Student: The target is a NUDIX domain-containing protein from Candidatus Saccharibacteria.

Target sequence: MKPEIESSFIYNKQKILANWYTVTTKSRIPDLPWQQVYAIGNLNGQVPLITSLTCEKEFNLPGGRTEPGETIEQTIAREMIEECNMRVIEWQPLGYQHLTEPDGKQIFQFRVYAKLEKIGKFVNDPGGGVIKNTMVDLSQVNPLIKYGEIGERMVKLAKKYFTDERSCLEK

Starting minibinder: MSKYAKKILKMSVEELKKEAEKLLKEAEKSPLYEEVKEHIKRLLKEAQKSNDPKKIRKVVKSSHKTLTDPYQFYGFKK

Co-folded model of the target and the binder:
């Protein structure tokens, strides 16, 4: 299968190949070893970004490693509760990133859109490294997370879910 | 809660300090950016001097997540 975006970046003096594949239909999600799942979430038109203790000056998408036996949906639902205290009402696939390290190690990371509702105020994760949630407009996501061309594509794919929800509101 | 988070919630202070030592060894091997590796090492070493399990767990959980997905936290540009 041909990637939609072929790119690379330097991380700690290593060249990492980064390929993006758009997947917007759940039945077309390939059976790959998904190592992590991350979300562009939508809480009333805004996107939660996280900041952790170990990376205090950075913004990231909420998400993380899959647990054994978890589906993509189960992974992102668990991570959204843990990192943002938000419930996933609905999710849609956006696609995945295929990373290749110089030694040939491959990593598959899935990305979803997630419609969210707030369970309550964000509280400290009891075991937690997430120290802050920052709610931003969709247009601010990639400037802050700095995912380059792949980040631009993720945001573009997610935009229709934000536009459709806003157009459903009546005056 | 993740399995890792559940695991460390059950740990004693002594077990948490051993977990911090394990993460220090993992940080040495990590492809993380050097500044982040040094920050993680400082946090873990400071946590090992504490007797407050909440403080140690916070550092251990955050360090573990960063070490297991280094590419999320730095994006594709610095």

Tutor: Every structure and effect here comes from computational prediction, not measurement.

Student: What do the binder mutations Pro31Trp, Leu43Val and Phe76Tyr do?

Tutor: The predicted effect is negative. Trp31 reaches target Gln14, but the shorter Val43 loses close contact with target Leu53 and Thr54, and Tyr76 leaves target Phe9, Gln97 and Tyr147. Lost packing may outweigh the gain, so the starting design remains the current lead.

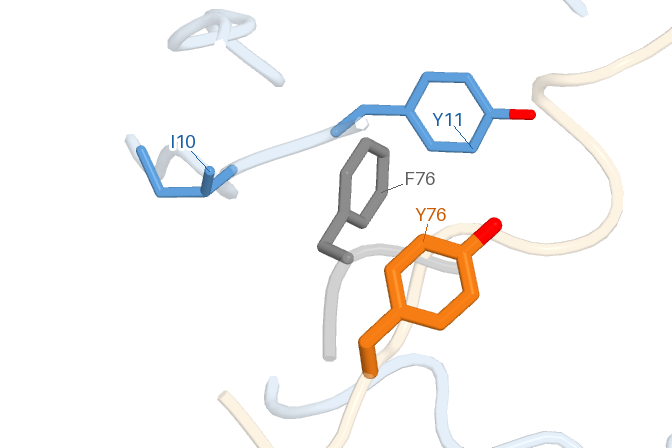
Phe76Tyr near target Ile10 and Tyr11, with the old binder overlaid on the new pose, the old side chain gray, the new orange and target residues blue. Only one of the repeated predictions is pictured each time, with dashes for its possible hydrogen bonds; some don't hold up in repeat predictions, and the text doesn't count them.

Student: What about Tyr33Pro, Asp69Asn and Tyr74Gln?

Tutor: Their predicted effect is positive, making this variant the current lead. In the binder's loops, Pro33 settles against target Tyr11, while Gln74 trades target Tyr11 and Cys55 for Phe9 and Tyr147. Asn69 drops the aspartate's hydrogen bonds to target Tyr38 and Gln109. The gain can't be assigned to one mutation.

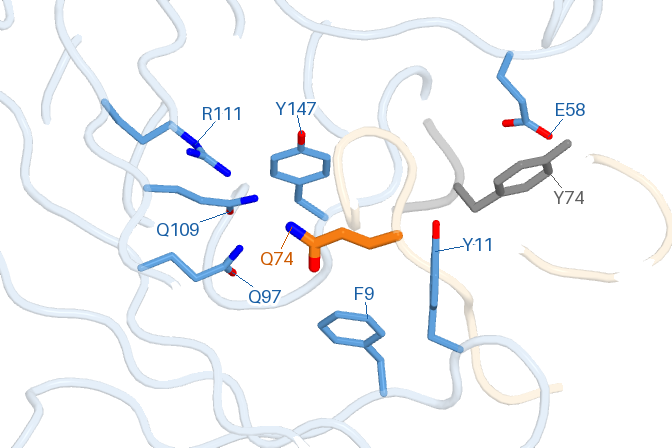
Tyr74Gln with target Phe9, Tyr11 and Tyr147.

Student: And Phe73Ser with Phe76Met?

Tutor: The predicted effect is neutral, so the current lead stays. Ser73 gives up the ring's packing against target Cys55 and Glu58 through Asn60, and Met76 loses a faint contact with target Ile10. The contacts don't explain why this costs so little.

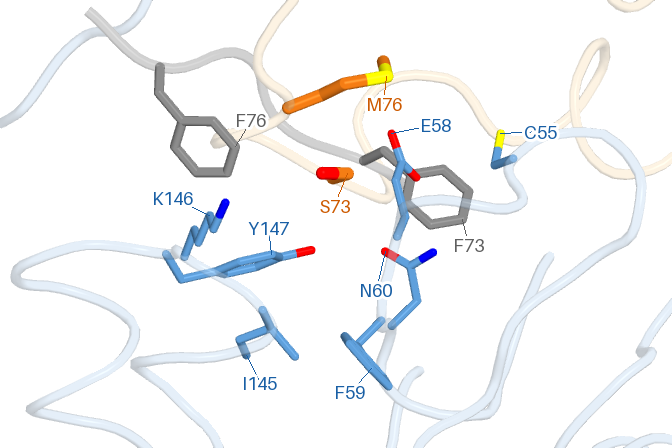
Phe73Ser and Phe76Met near target Cys55, Glu58 and Asn60.

Student: How do Ser2Asn, Lys58Leu and Asn69Tyr fare?

Tutor: The predicted effect is negative, and none is kept. Asn2's backbone bonds to target Glu82, Leu58 adds target Gly129 to its Leu53 contact, and Tyr69 lies against target Gly64 and Arg65. However, binder Lys61 loses its salt bridge to target Glu82, and binder residues 31 and 33 lose contacts at target Asn12 and Tyr11, perhaps offsetting those gains.

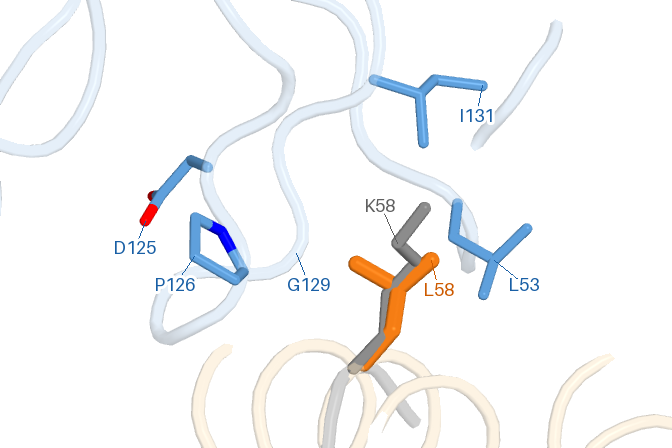
Lys58Leu beside target Leu53 and Gly129.

Student: What happens with Ala5Tyr, Tyr71Val and Lys77His?

Tutor: The predicted effect is strongly negative, with no reliable placement of the binder, so the variant is dropped. Binder Ala5 and Lys77 only graze the target, whereas Tyr71 nestles among target Phe9, Tyr11, Ile16, Leu99 and Ile107 and hydrogen-bonds to Glu101. Valine has neither that reach nor the hydroxyl, making it the likeliest cause.

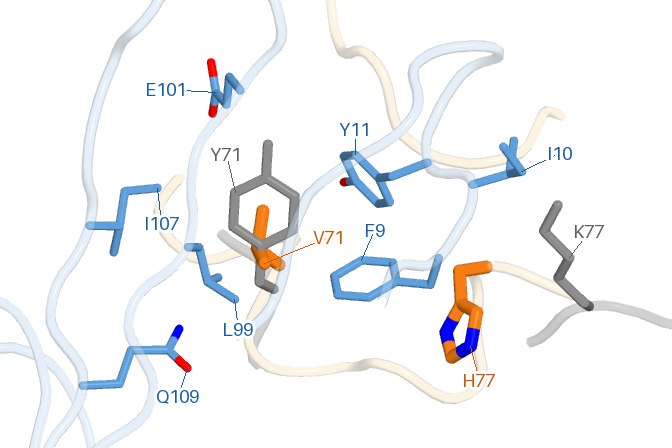
Tyr71Val and Lys77His with target Phe9, Ile10, Tyr11 and Glu101.

Student: And Met1Trp with Ser63Gln?

Tutor: This pair has a negative predicted effect and is set aside. Both replace marginal contacts: Trp1 rests against target Glu82 and Asn124 through Pro126, and Gln63 hydrogen-bonds to target Thr54. But binder Ile40 and Leu43 lose Thr54, and Pro33 loses target Tyr11, suggesting that the larger side chains disturb the existing fit.

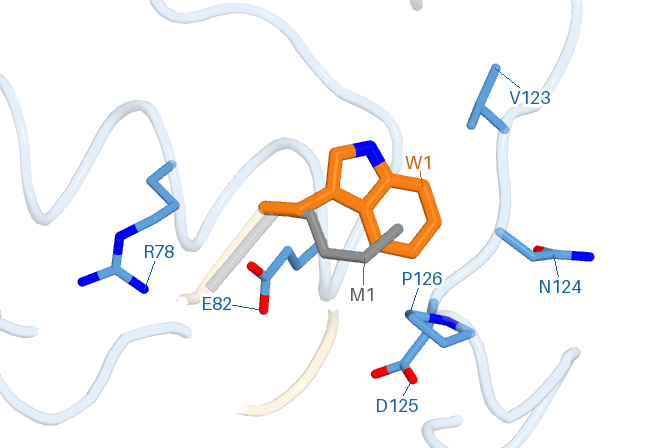
Met1Trp near target Glu82 and Pro126.

Student: What about His39Ser, Phe73Lys and Gln74Leu?

Tutor: Their predicted effect is negative, so the current lead holds. Ser39, in the third helix, loses histidine's hydrogen bond to target Leu53's backbone and its packing against Thr54. Lys73 bonds to the backbone of target Phe59 and Ile145 but leaves Cys55, while Leu74 exchanges target Phe9 and Tyr147 for Gln97. Any of these losses could matter.

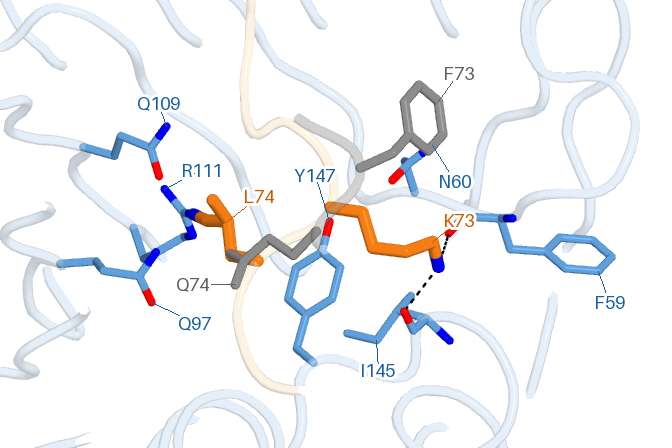
Phe73Lys and Gln74Leu with target Phe59, Gln97, Ile145 and Tyr147.

Student: How does Pro31Thr with Leu32Arg compare?

Tutor: The predicted effect is negative, and neither carries forward. Thr31 preserves a backbone hydrogen bond to target Asn12, but Arg32 loses the one leucine makes. Since that bond uses the backbone, a shift in the loop may be responsible.

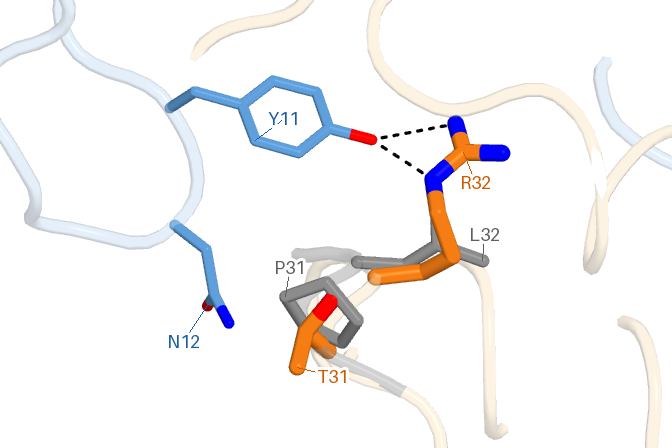
Pro31Thr and Leu32Arg beside target Tyr11 and Asn12.

Student: And Leu32Phe, Tyr71Ala and Phe73Leu?

Tutor: A large negative effect is predicted; no dependable complex emerges, and the variant is discarded. Alanine removes the Tyr71 ring from its largely hydrophobic target pocket. Both variants lacking that tyrosine fare this way, suggesting an anchor, though neither isolates it.

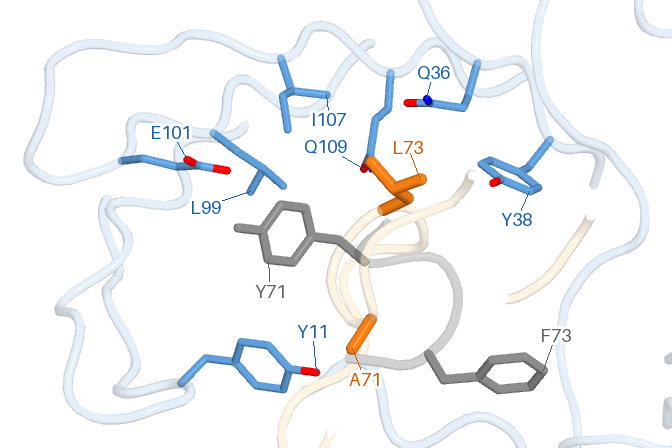
Tyr71Ala and Phe73Leu with target Tyr11, Leu99, Glu101 and Ile107.

Student: What do Ala5Val and Lys61His do?

Tutor: Their predicted effect is neutral, leaving the current lead in place. Val5 meets target Pro126. His61, in the fourth helix, exchanges the salt bridge to target Glu82 for hydrogen bonds to Asp125 and the Gly129 backbone, plausibly an even trade.

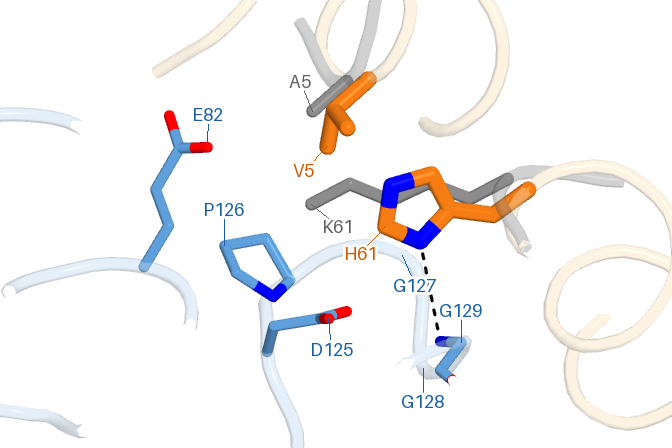
Lys61His and Ala5Val near target Glu82, Asp125, Pro126 and Gly129.

Student: And His39Asn with Gln72Arg?

Tutor: The predicted effect is positive, and this becomes the current lead. Asn39 bonds to the backbone of target Thr54 instead of Leu53. Arg72 keeps glutamine's contact with target Tyr38 and adds Ile50, hydrogen bonds to the Leu61 and Gly63 backbone, and a salt bridge to Glu83. A long cationic side chain seems suited to this acidic site, although Asn39 may contribute.

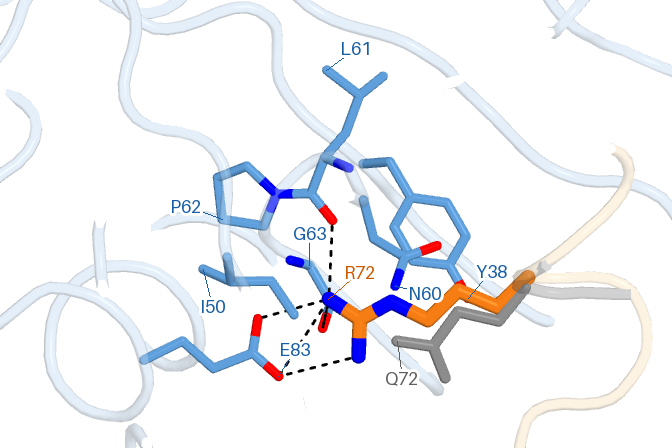
Gln72Arg with target Tyr38, Ile50, Leu61, Gly63 and Glu83.

Student: What about Pro31Asn, Lys61Arg and Ser62Ala?

Tutor: Together they have a positive predicted effect and give the new current lead. Asn31 retains the backbone bond to target Asn12 and adds contact with Tyr11. Where Lys61 now only brushes the target, Arg61 pairs with target Glu82 and lies along Gly127 and Gly128. Ala62 swaps a hydrogen bond to target Leu53's backbone for packing against Leu53 and Gly129. Charge pairing and snug fit may both help.

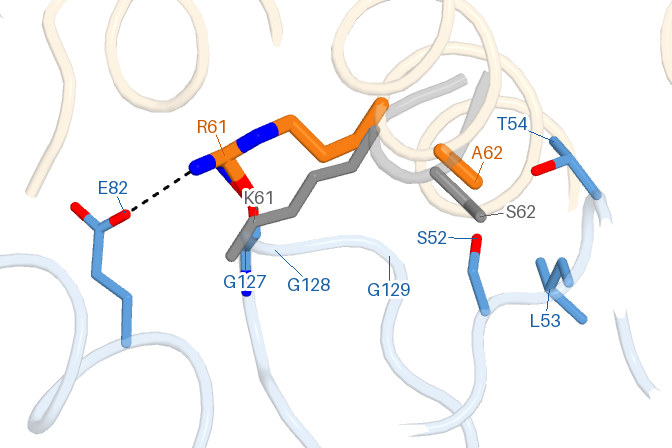
Ser62Ala and Lys61Arg with target Leu53, Glu82 and Gly127 through Gly129.

Student: How about Lys3Leu, Ala5Lys and Phe76Ile?

Tutor: The predicted effect is neutral, so none is adopted. Leu3 maintains the contacts with target Glu67, and Ile76 those with target Cys55 and Glu58. Lys5 gains a salt bridge to target Asp125, without evident benefit.

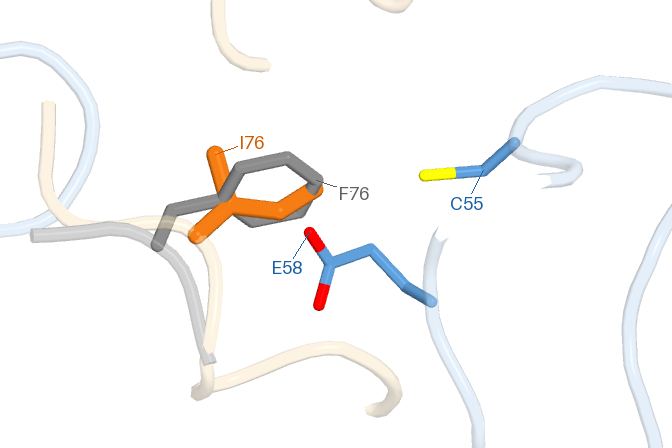
Phe76Ile beside target Cys55 and Glu58.

Student: And Phe73Tyr with Gln74Glu?

Tutor: A neutral effect is predicted, and the current lead stands. Tyr73 gains a hydrogen bond to target Thr54 but leaves Asn60. Glu74 stays against target Tyr147 while losing Phe9 and the hydrogen bond to Gln97. A new backbone bond between binder Lys78 and target Ile10 may help compensate.

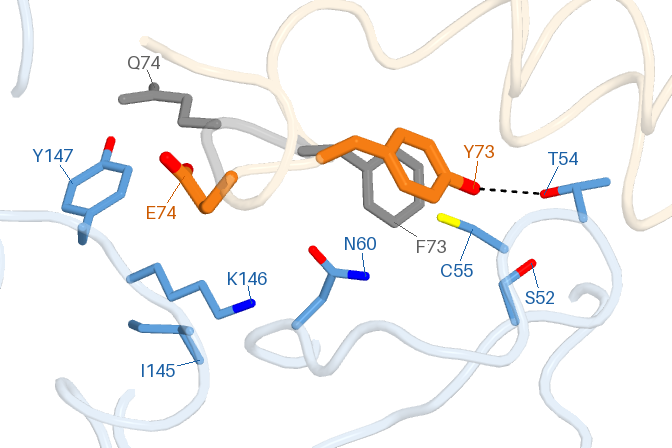
Phe73Tyr and Gln74Glu with target Thr54, Cys55 and Tyr147.

Student: What about Ser2Gly and Glu34Met?

Tutor: The predicted effect is neutral, and neither is kept. Gly2 still bonds to target Glu82 through its backbone, which needs no side chain. Met34 loses only a glancing contact with target Asn12.

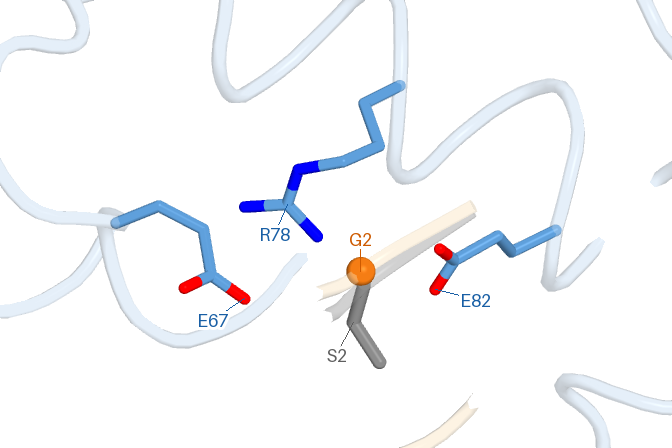
Ser2Gly near target Glu67, Arg78 and Glu82.

Student: And Arg61Trp, Lys65Arg and Gln74Met?

Tutor: Their predicted effect is negative, so the current lead stays. Arg65 preserves lysine's salt bridges to target Glu79 and Glu83. Trp61, however, abandons target Glu82 for Pro126 and Val130, and Met74 moves to target Tyr11 and Glu58, losing the hydrogen bond to Gln97. The new contacts seem not to repay those polar losses.

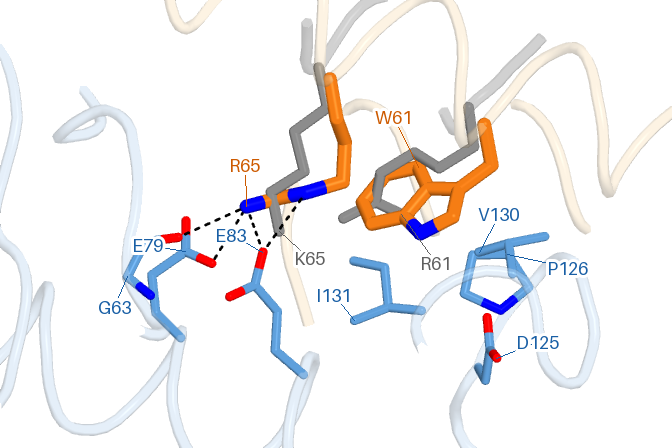
Lys65Arg and Arg61Trp with target Glu79, Glu83, Pro126 and Val130.

Student: Which design is best overall?

Tutor: The current lead, carrying Pro31Asn, Tyr33Pro, His39Asn, Lys61Arg, Ser62Ala, Asp69Asn, Gln72Arg and Tyr74Gln. Its interface is modelled confidently, and the predicted effect relative to the start is strongly positive.

Final sequence: MSKYAKKILKMSVEELKKEAEKLLKEAEKSNLPEEVKENIKRLLKEAQKSNDPKKIRKVVRASHKTLTNPYRFQGFKK

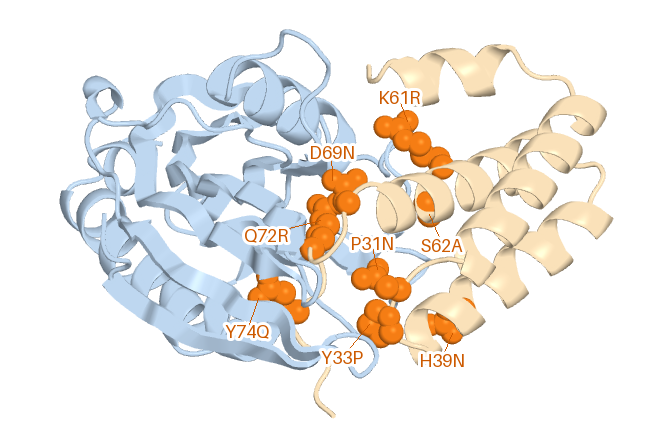
The final complex, with the target pale blue, the binder pale orange and side chains that differ from the start as orange spheres.

Student: What does this target want from a binder?

Tutor: The predictions favor tyrosine at binder position 71, filling the pocket around target Phe9, Tyr11 and Leu99 and bonding to Glu101. They favor cationic Arg61, Lys65 and Arg72 facing target Glu82, Glu79 and Glu83. Around target Leu53 and Thr54, they favor nonpolar Ile40, Leu43 and Ala62 alongside hydrogen-bonding Asn39 and Thr66. Binder residues 31 to 33 should hold their fit against target Tyr11 and Asn12, with polar Gln74 near target Gln97. Binder positions 73 and 76 tolerate some substitutions.

Since mutations come in groups, individual preferences are inferences. The predictions argue most against shrinking Tyr71, and more tentatively against greasy replacements at 61 and 74, or added bulk that displaces established contacts.